Editing a minibinder against a Terrabacteria transcriptional regulator

The binder covered a surface made of helices, strands and a loop on a transcriptional regulator from the Terrabacteria group. The patch was rich in arginine, with valines and prolines along the loop.

Target sequence, possibly one domain of the protein: MSAAHRREEGTRHILDRIGDRWTVLIVVALRDGSVRFSELRRRVEGISQKMLTQTLRGLERDGIVRRTVYPEVPVRVEYTLTEAGRTLCEPLSALEEWSIAHLGDVSAAQESYDRAHRPPADSTDRDK

Starting binder, 64 residues: MSEEEVKEIFKEYLEKNKANLEALKKVVEENPSIKSSVQDVIDDFEEAIKVLYEMAIEALRALQ

Computed backbone of the complex, before any changes:
Amino acid sequence: MSAAHRREEGTRHILDRIGDRWTVLIVVALRDGSVRFSELRRRVEGISQKMLTQTLRGLERDGIVRRTVYPEVPVRVEYTLTEAGRTLCEPLSALEEWSIAHLGDVSAAQESYDRAHRPPADSTDRDK
Amino acid sequence: MSEEEVKEIFKEYLEKNKANLEALKKVVEENPSIKSSVQDVIDDFEEAIKVLYEMAIEALRALQ
């Protein structure tokens, strides 16, 4: 596999990562410094404990999040953004703002499309 | 440090932390009114135990 193919595959992986809803919320929640798991779970409303763990492990693997382990009793673990992860705060915030600004337009377009592509015959269409 | 020494160190630390977490959960079960006061501690403890287990695996791989 050539270097160009490896770069393209790596780029697609990162784009898939930042397209994950929980990734965006976690990166934004970490912008102000390191926090414990429970605080991060509170900041990311609606996330399950399992989903938060899974997402954090992916972000660590990608070099976006770093964890720090303090060998206390009980053991203490904190999470923070890496330098690379911090650079994602601005792009992700811009994407979030775009989504908010265009939500109405996107919803209207979806309804129009669904009306024009209604399944034939015994369809139960929620469009009026 | 040998593979067996790494396993023993992490095993002891993991079992101590697991025992403490189980004891805390039992106290909450017997006293439901304190659950909201200690839930953050439980959540952090559960995550930390997962992290310890991952560290043990990582340390063993580094010896290979």
């Amino acid at each position: 596999m050539s270097a160009a193919h490896r770069r393209e595959e790596g780029t697609r992986h990162i784009l898939d990562r930042i397209g994950d809803r929980w990734t965006v919320l976690i990166v934004v929640a970490l912008r102000d410094g390191s926090v414990r798991f429970s605080e991060l779970r509170r900041r990311v409303e609606g996330i399950s404990q399992k989903m938060l763990t899974q997402t954090l492990r992916g972000l660590e693997r990608d070099g976006i999040v770093r964890r720090t382990v303090y060998p206390e009793v009980p053991v203490r673990v904190e999470y923070t953004l890496t330098e690379a992860g911090r650079t994602l705060c601005e792009p992700l915030s811009a994407l979030e703002e775009w989504s908010i600004a265009h939500l109405g337009d996107v919803s209207a377009a979806q309804e129009s499309y669904d009306r024009a592509h209604r399944p034939p015959a015994d369809s139960t269409d929620r469009d009026k | 440090m040998s593979e067996e020494e790494v396993k023993e160190i992490f095993k002891e630390y993991l079992e101590k932390n697991k025992a403490n977490l189980e004891a805390l959960k039992k106290v909450v079960e017997e006293n439901p009114s304190i659950k909201s006061s200690v839930q953050d501690v439980i959540d952090d403890f559960e995550e930390a135990i997962k992290v310890l287990y991952e560290m043990a695996i990582e340390a063993l791989r580094a010896l290979q």

The binder's second helix supplied most of the contacts, while its first reached the loop. Every structure was predicted and every outcome came from comparing predictions, so nothing was measured. Each round edited the working design, the best so far, and edits were carried forward only where stated.

In round 1, editing aspartate 44 to asparagine and glutamate 47 to glutamine was predicted to make the binder hold far less strongly. Asp44 had hydrogen-bonded to the target's Phe37 backbone and Ser38, and Glu47 to its Thr53 and Tyr79, with a salt bridge to Arg57. No reliable pose remained. Amides keep the shape but lose the charge, so at least one charge probably mattered.

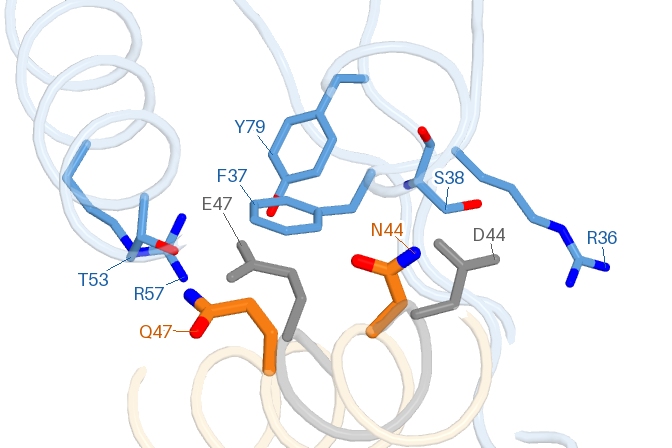
Aspartate 44 to asparagine and glutamate 47 to glutamine, overlaid on the earlier pose near target Ser38 and Arg57, with old side chains gray, new ones orange and target residues blue. In every panel, a dashed line is a polar contact in that particular model; a bond that most other predictions lack is treated as absent in the text.

In round 2, with alanine 48 to leucine and leucine 52 to phenylalanine, computed affinity declined sharply relative to the working design. Both original residues had rested against target Val75. The variant could not be placed confidently, perhaps because larger side chains crowded the loop.

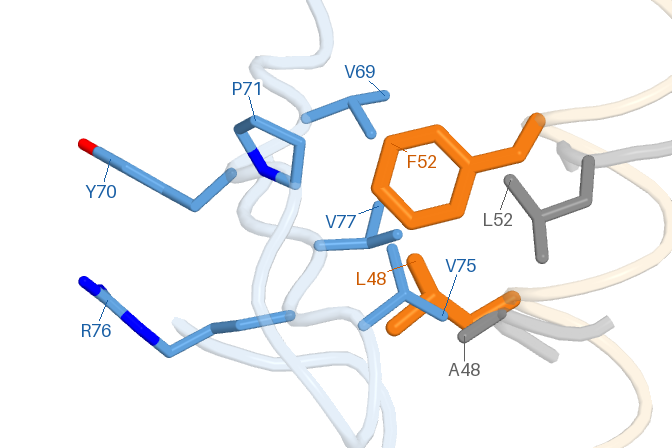
Alanine 48 to leucine and leucine 52 to phenylalanine, overlaid on the earlier pose near target Val75.

As far as predicted binding went, round 3's phenylalanine 45 to tryptophan and alanine 48 to methionine were detrimental. The old side chains had touched target Pro74 and Val75 respectively, and the new pose was uncertain. Added bulk may again have fitted poorly.

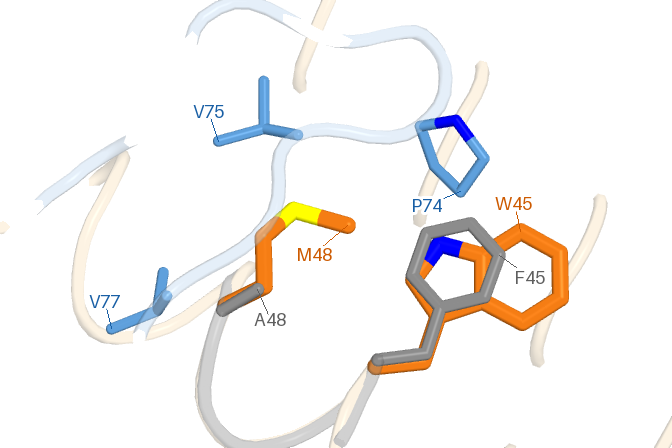
Phenylalanine 45 to tryptophan and alanine 48 to methionine beside target Pro74 and Val75.

Relative to the working design, round 4's lysine 16 to arginine, aspartate 43 to glutamate and leucine 52 to glycine seemed to strongly disfavor the modelled complex. Lys16 had grazed target Val73, Asp43 had paired with target Arg41, and Leu52 had covered target Val75. No dependable pose emerged. Glycine removes packing and destabilizes helices, making it a plausible but unproven cause.

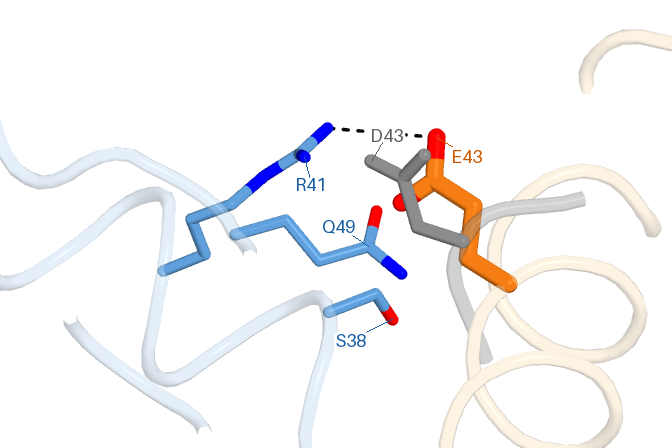
Aspartate 43 to glutamate beside target Ser38, Arg41 and Gln49.

What phenylalanine 45 to valine and methionine 55 to glutamine did in round 5 was greatly reduce predicted binding. The original side chains had lain against target Pro74 and Val69, and the variant had no clear placement. Valine's poor fit to helices may have contributed.

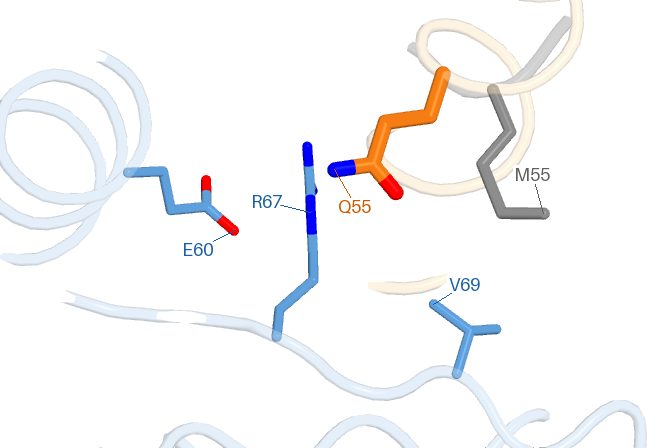
Methionine 55 to glutamine, overlaid on the earlier pose near target Arg67 and Val69.

In round 6's variant, valine 27 to glutamate with alanine 56 to glutamate, the predicted bond with the target was stronger. Neither position had a steady target contact before or after. Elsewhere, binder Asp40 and Asp43 gained packing against target Arg42 and Ser38, while binder Tyr13 and Asp44 lost hydrogen bonds to the backbone of target Glu72 and Phe37. These shifts did not clearly explain the gain. Both edits were kept.

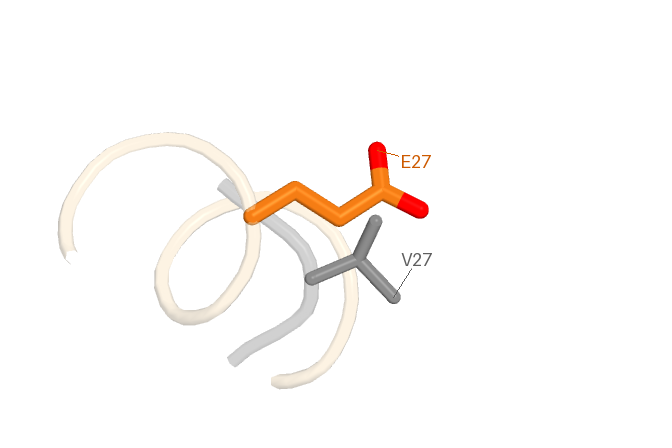
Valine 27 to glutamate, with no target residue close enough to draw.

Edited by glutamate 12 to aspartate and asparagine 20 to glutamine in round 7, the binder was expected to bind about as strongly. Position 12 stayed off the interface, while the longer Gln20 reached target Val73. The first helix gained other loop contacts, but the packing acquired in round 6 disappeared, possibly cancelling any benefit.

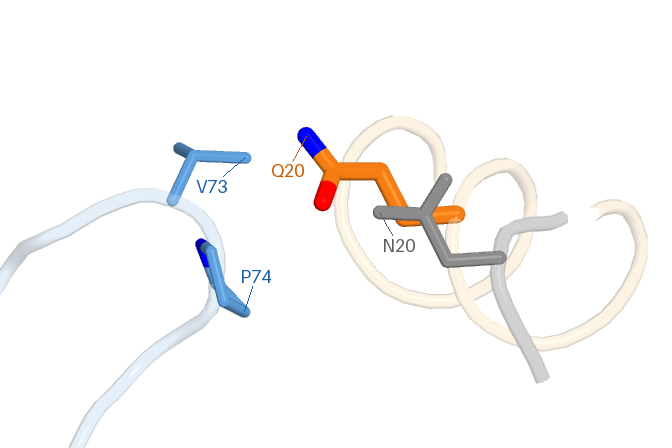
Asparagine 20 to glutamine beside target Val73 and Pro74.

In round 8, with glutamate 46 to tyrosine and methionine 55 to tryptophan, affinity in silico fell steeply. Glu46 had hydrogen-bonded to target Gln49, and Met55 had touched target Val69. The pose became unreliable, suggesting that at least one large ring was hard to accommodate.

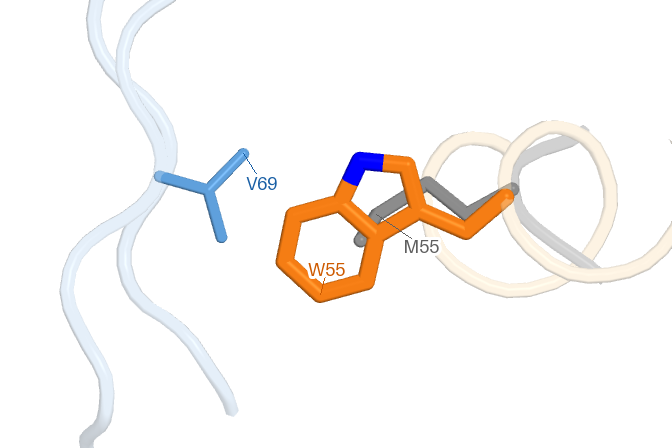
Methionine 55 to tryptophan beside target Val69.

For predicted binding, round 9's tyrosine 13 to phenylalanine, asparagine 17 to phenylalanine and glutamate 54 to aspartate were highly detrimental. Tyr13 and Asn17 had met target Val75 and Pro74, while Glu54 had bridged target Arg57 and Arg67. No convincing pose was found. The shorter aspartate may have been unable to span those arginines, though it was not tested alone.

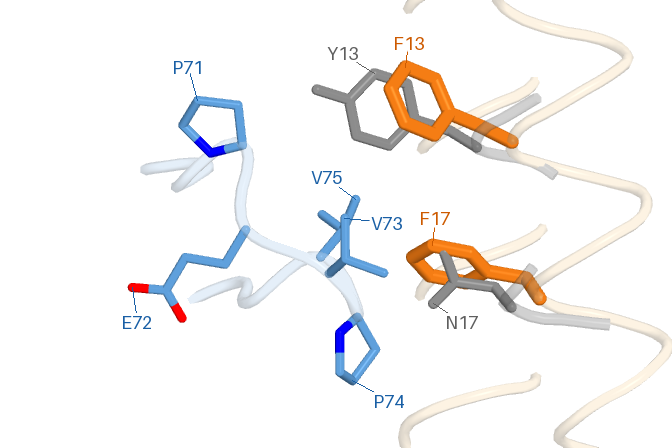
Tyrosine 13 and asparagine 17 to phenylalanine, overlaid on the earlier pose near target Pro74 and Val75.

Compared with the working design, round 10's glutamate 46 to tyrosine and valine 51 to glutamine appeared to heavily disfavor the predicted complex. Val51 had nestled against target Arg67 and Val77, and the variant's placement was doubtful. A polar amide may have suited that spot poorly, or the binder may have missed Glu46's hydrogen bond to target Gln49.

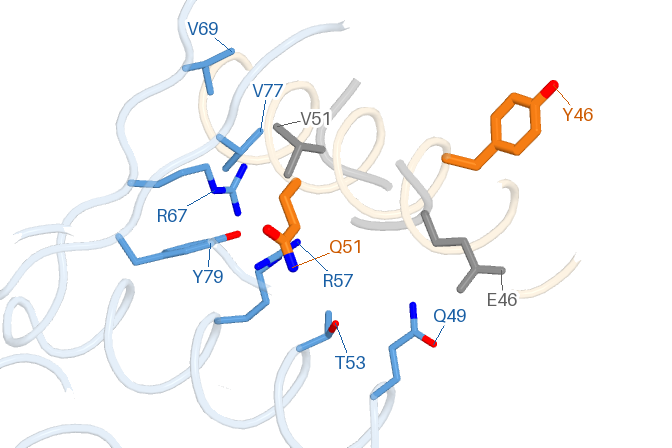
Glutamate 46 to tyrosine and valine 51 to glutamine, overlaid on the earlier pose near target Gln49 and Val77.

What asparagine 20 to glutamine, methionine 55 to glutamate and glutamate 58 to lysine did in round 11 was boost predicted binding. Gln20 touched target Pro74, and Lys58 made no steady contact. Glu55 retained the packing against target Val69 and added a salt bridge to target Arg67, against which binder Glu54 now also packed. The new charge pair was the likeliest reason, although it was not isolated. All three edits were kept.

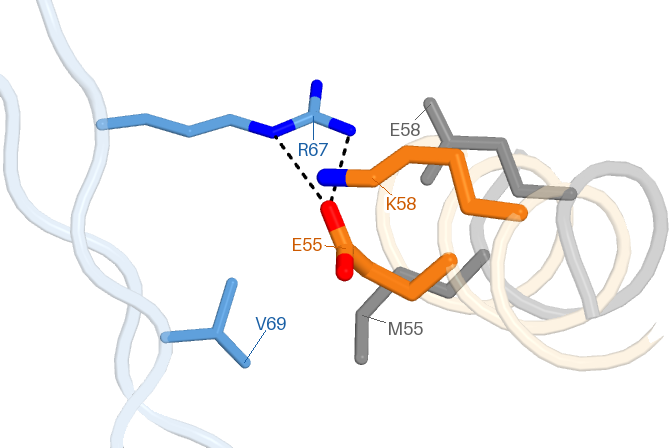
Methionine 55 to glutamate and glutamate 58 to lysine, with target Arg67 and Val69.

In round 12's variant, serine 36 to aspartate with phenylalanine 45 to asparagine, the modelled bond was about as strong as in the working design. Binder position 36 stayed off the interface, and Asn45 still met target Pro74, so the ring seemed dispensable. Hydrogen bonds to the backbone of target Glu72 and Phe37 returned, while that to Gln49 was lost.

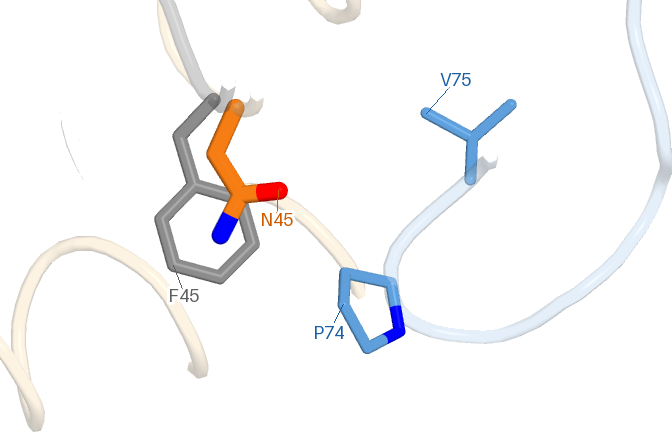
Phenylalanine 45 to asparagine beside target Pro74 and Val75.

With valine 51 to isoleucine and glutamate 54 to glycine in round 13, the binder was predicted to bind far less strongly. No trustworthy pose remained. Glycine could not replace Glu54's salt bridges to target Arg57 and Arg67, and isoleucine may have crowded Val51's place beside target Val77.

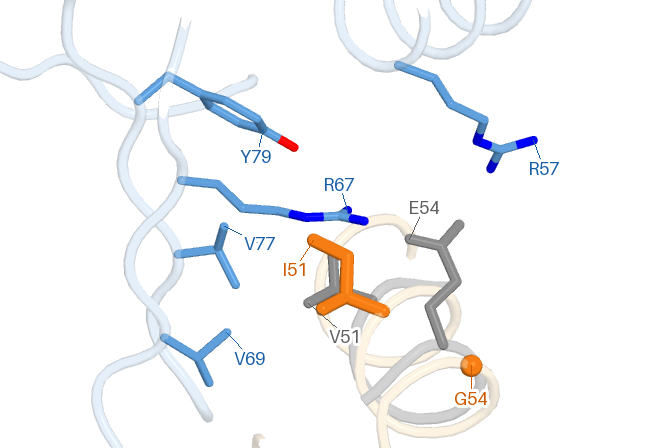
Valine 51 to isoleucine and glutamate 54 to glycine beside target Arg57, Arg67 and Val77.

In round 14, with isoleucine 34 to lysine and serine 36 to aspartate, computed affinity was on par with the working design. Neither position steadily touched the target before or after. The same hydrogen bonds were traded as in round 12, apparently to little net effect.

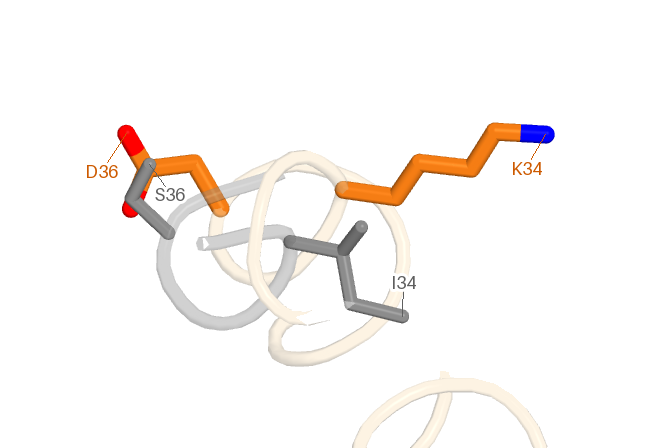
Isoleucine 34 to lysine and serine 36 to aspartate, with no target residue close enough to draw.

As far as modelled binding went, round 15's asparagine 17 to tyrosine and glutamine 20 to methionine were severely detrimental. The amides had lain against target Val75 and Pro74, and their replacement left the pose unresolved. Although this stretch of loop was nonpolar, greasier partners did not appear to suit it.

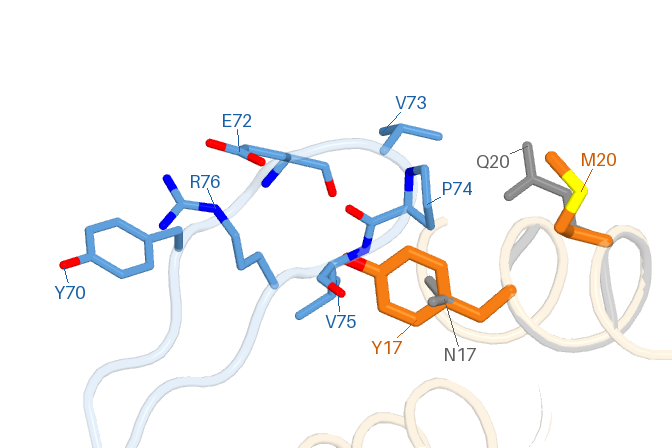
Asparagine 17 to tyrosine and glutamine 20 to methionine, overlaid on the earlier pose near target Pro74 and Val75.

Relative to the working design, round 16's valine 38 to leucine and phenylalanine 45 to asparagine seemed to favor the predicted complex. Binder position 38 remained off the interface, position 45 lost its contact with target Pro74, and binder Asp44 regained its hydrogen bond to the target's Phe37 backbone. Since Asn45 had been part of a neutral pair earlier, leucine may have helped by steadying the helix. Both edits were kept.

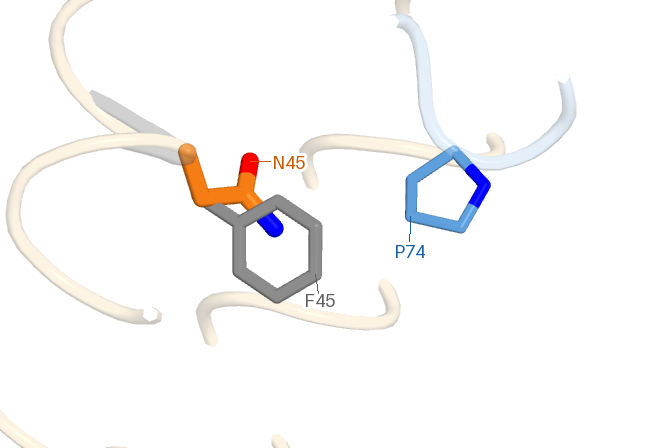
Phenylalanine 45 to asparagine beside target Pro74.

What tyrosine 13 to alanine and valine 51 to leucine did in round 17 was sharply reduce expected binding. Tyr13 had hydrogen-bonded to the target's Pro71 backbone and leaned on Pro71 and Val75. Alanine lacks that reach, and leucine may have fitted poorly against target Arg67 and Val77. The variant could not be positioned reliably.

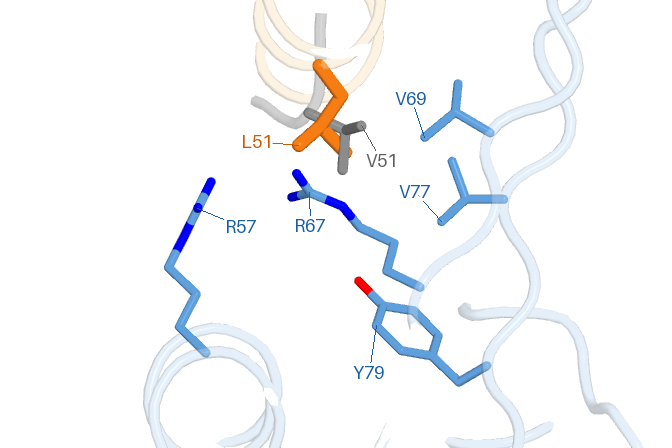
Valine 51 to leucine beside target Arg67 and Val77.

In round 18's variant, tyrosine 13 to tryptophan with aspartate 44 to glutamine, the predicted bond was far weaker. Trp13 still touched target Pro71 but lost the hydrogen bond and the Val75 contact. Gln44 kept the bonds to the backbone of target Phe37 and Ser38, but lost the salt bridge to target Arg36 and the bond to Ser38's side chain. Holding the backbone there was apparently not enough.

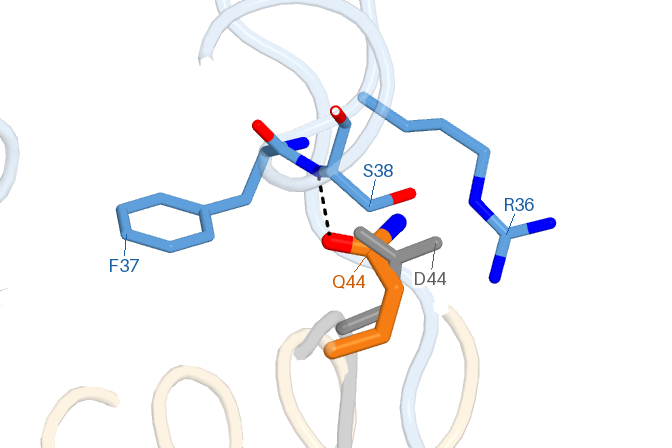
Aspartate 44 to glutamine beside target Arg36, Phe37 and Ser38.

Edited by aspartate 44 to asparagine and alanine 48 to isoleucine in round 19, the binder was expected to bind much less strongly. Asparagine removed the charge facing target Arg36, and isoleucine added bulk where Ala48 had only brushed target Val75 and Val77. Either could have caused the uncertain pose.

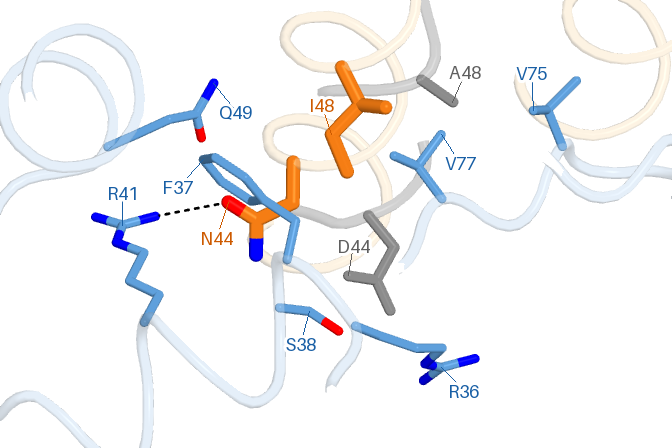
Aspartate 44 to asparagine and alanine 48 to isoleucine beside target Arg36, Ser38 and Val75.

The best design overall came from round 16 and also carried the edits of rounds 6 and 11. It was predicted to bind far better than the start, with a confidently modelled interface.

Final binder: MSEEEVKEIFKEYLEKNKAQLEALKKEVEENPSIKSSLQDVIDDNEEAIKVLYEEEIKALRALQ

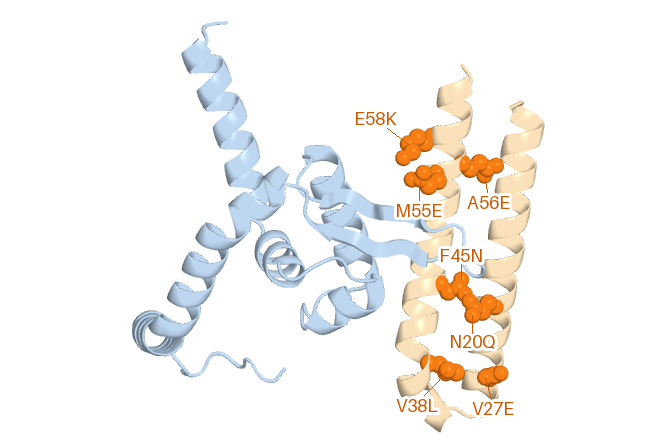
The final complex, with the target pale blue, the binder pale orange and side chains that differ from the start as orange spheres.

The predictions favored an acidic second helix facing the target's arginines. In binder-to-target order, Asp40 paired with Arg42, Asp43 with Arg41, Asp44 with Arg36, Glu47 with Arg57, Glu54 with Arg57 and Arg67, and Glu55 with Arg67. The binder's Asp44, Glu46 and Glu47 also supplied hydrogen bonds. Against the target's valines, the favored binder kept a small Ala48, a compact Val51 and a nonpolar Leu52, while its Tyr13, Lys16 and amides at 17 and 20 lined the loop. Its position 45 did not need a ring.

The predictions disfavored variants that neutralized binder Asp44 or Glu47, shortened Glu54, enlarged Ala48, or replaced Tyr13, Asn17, Glu46, Val51 or Leu52. Those edits always came with others, so each warning remained an inference.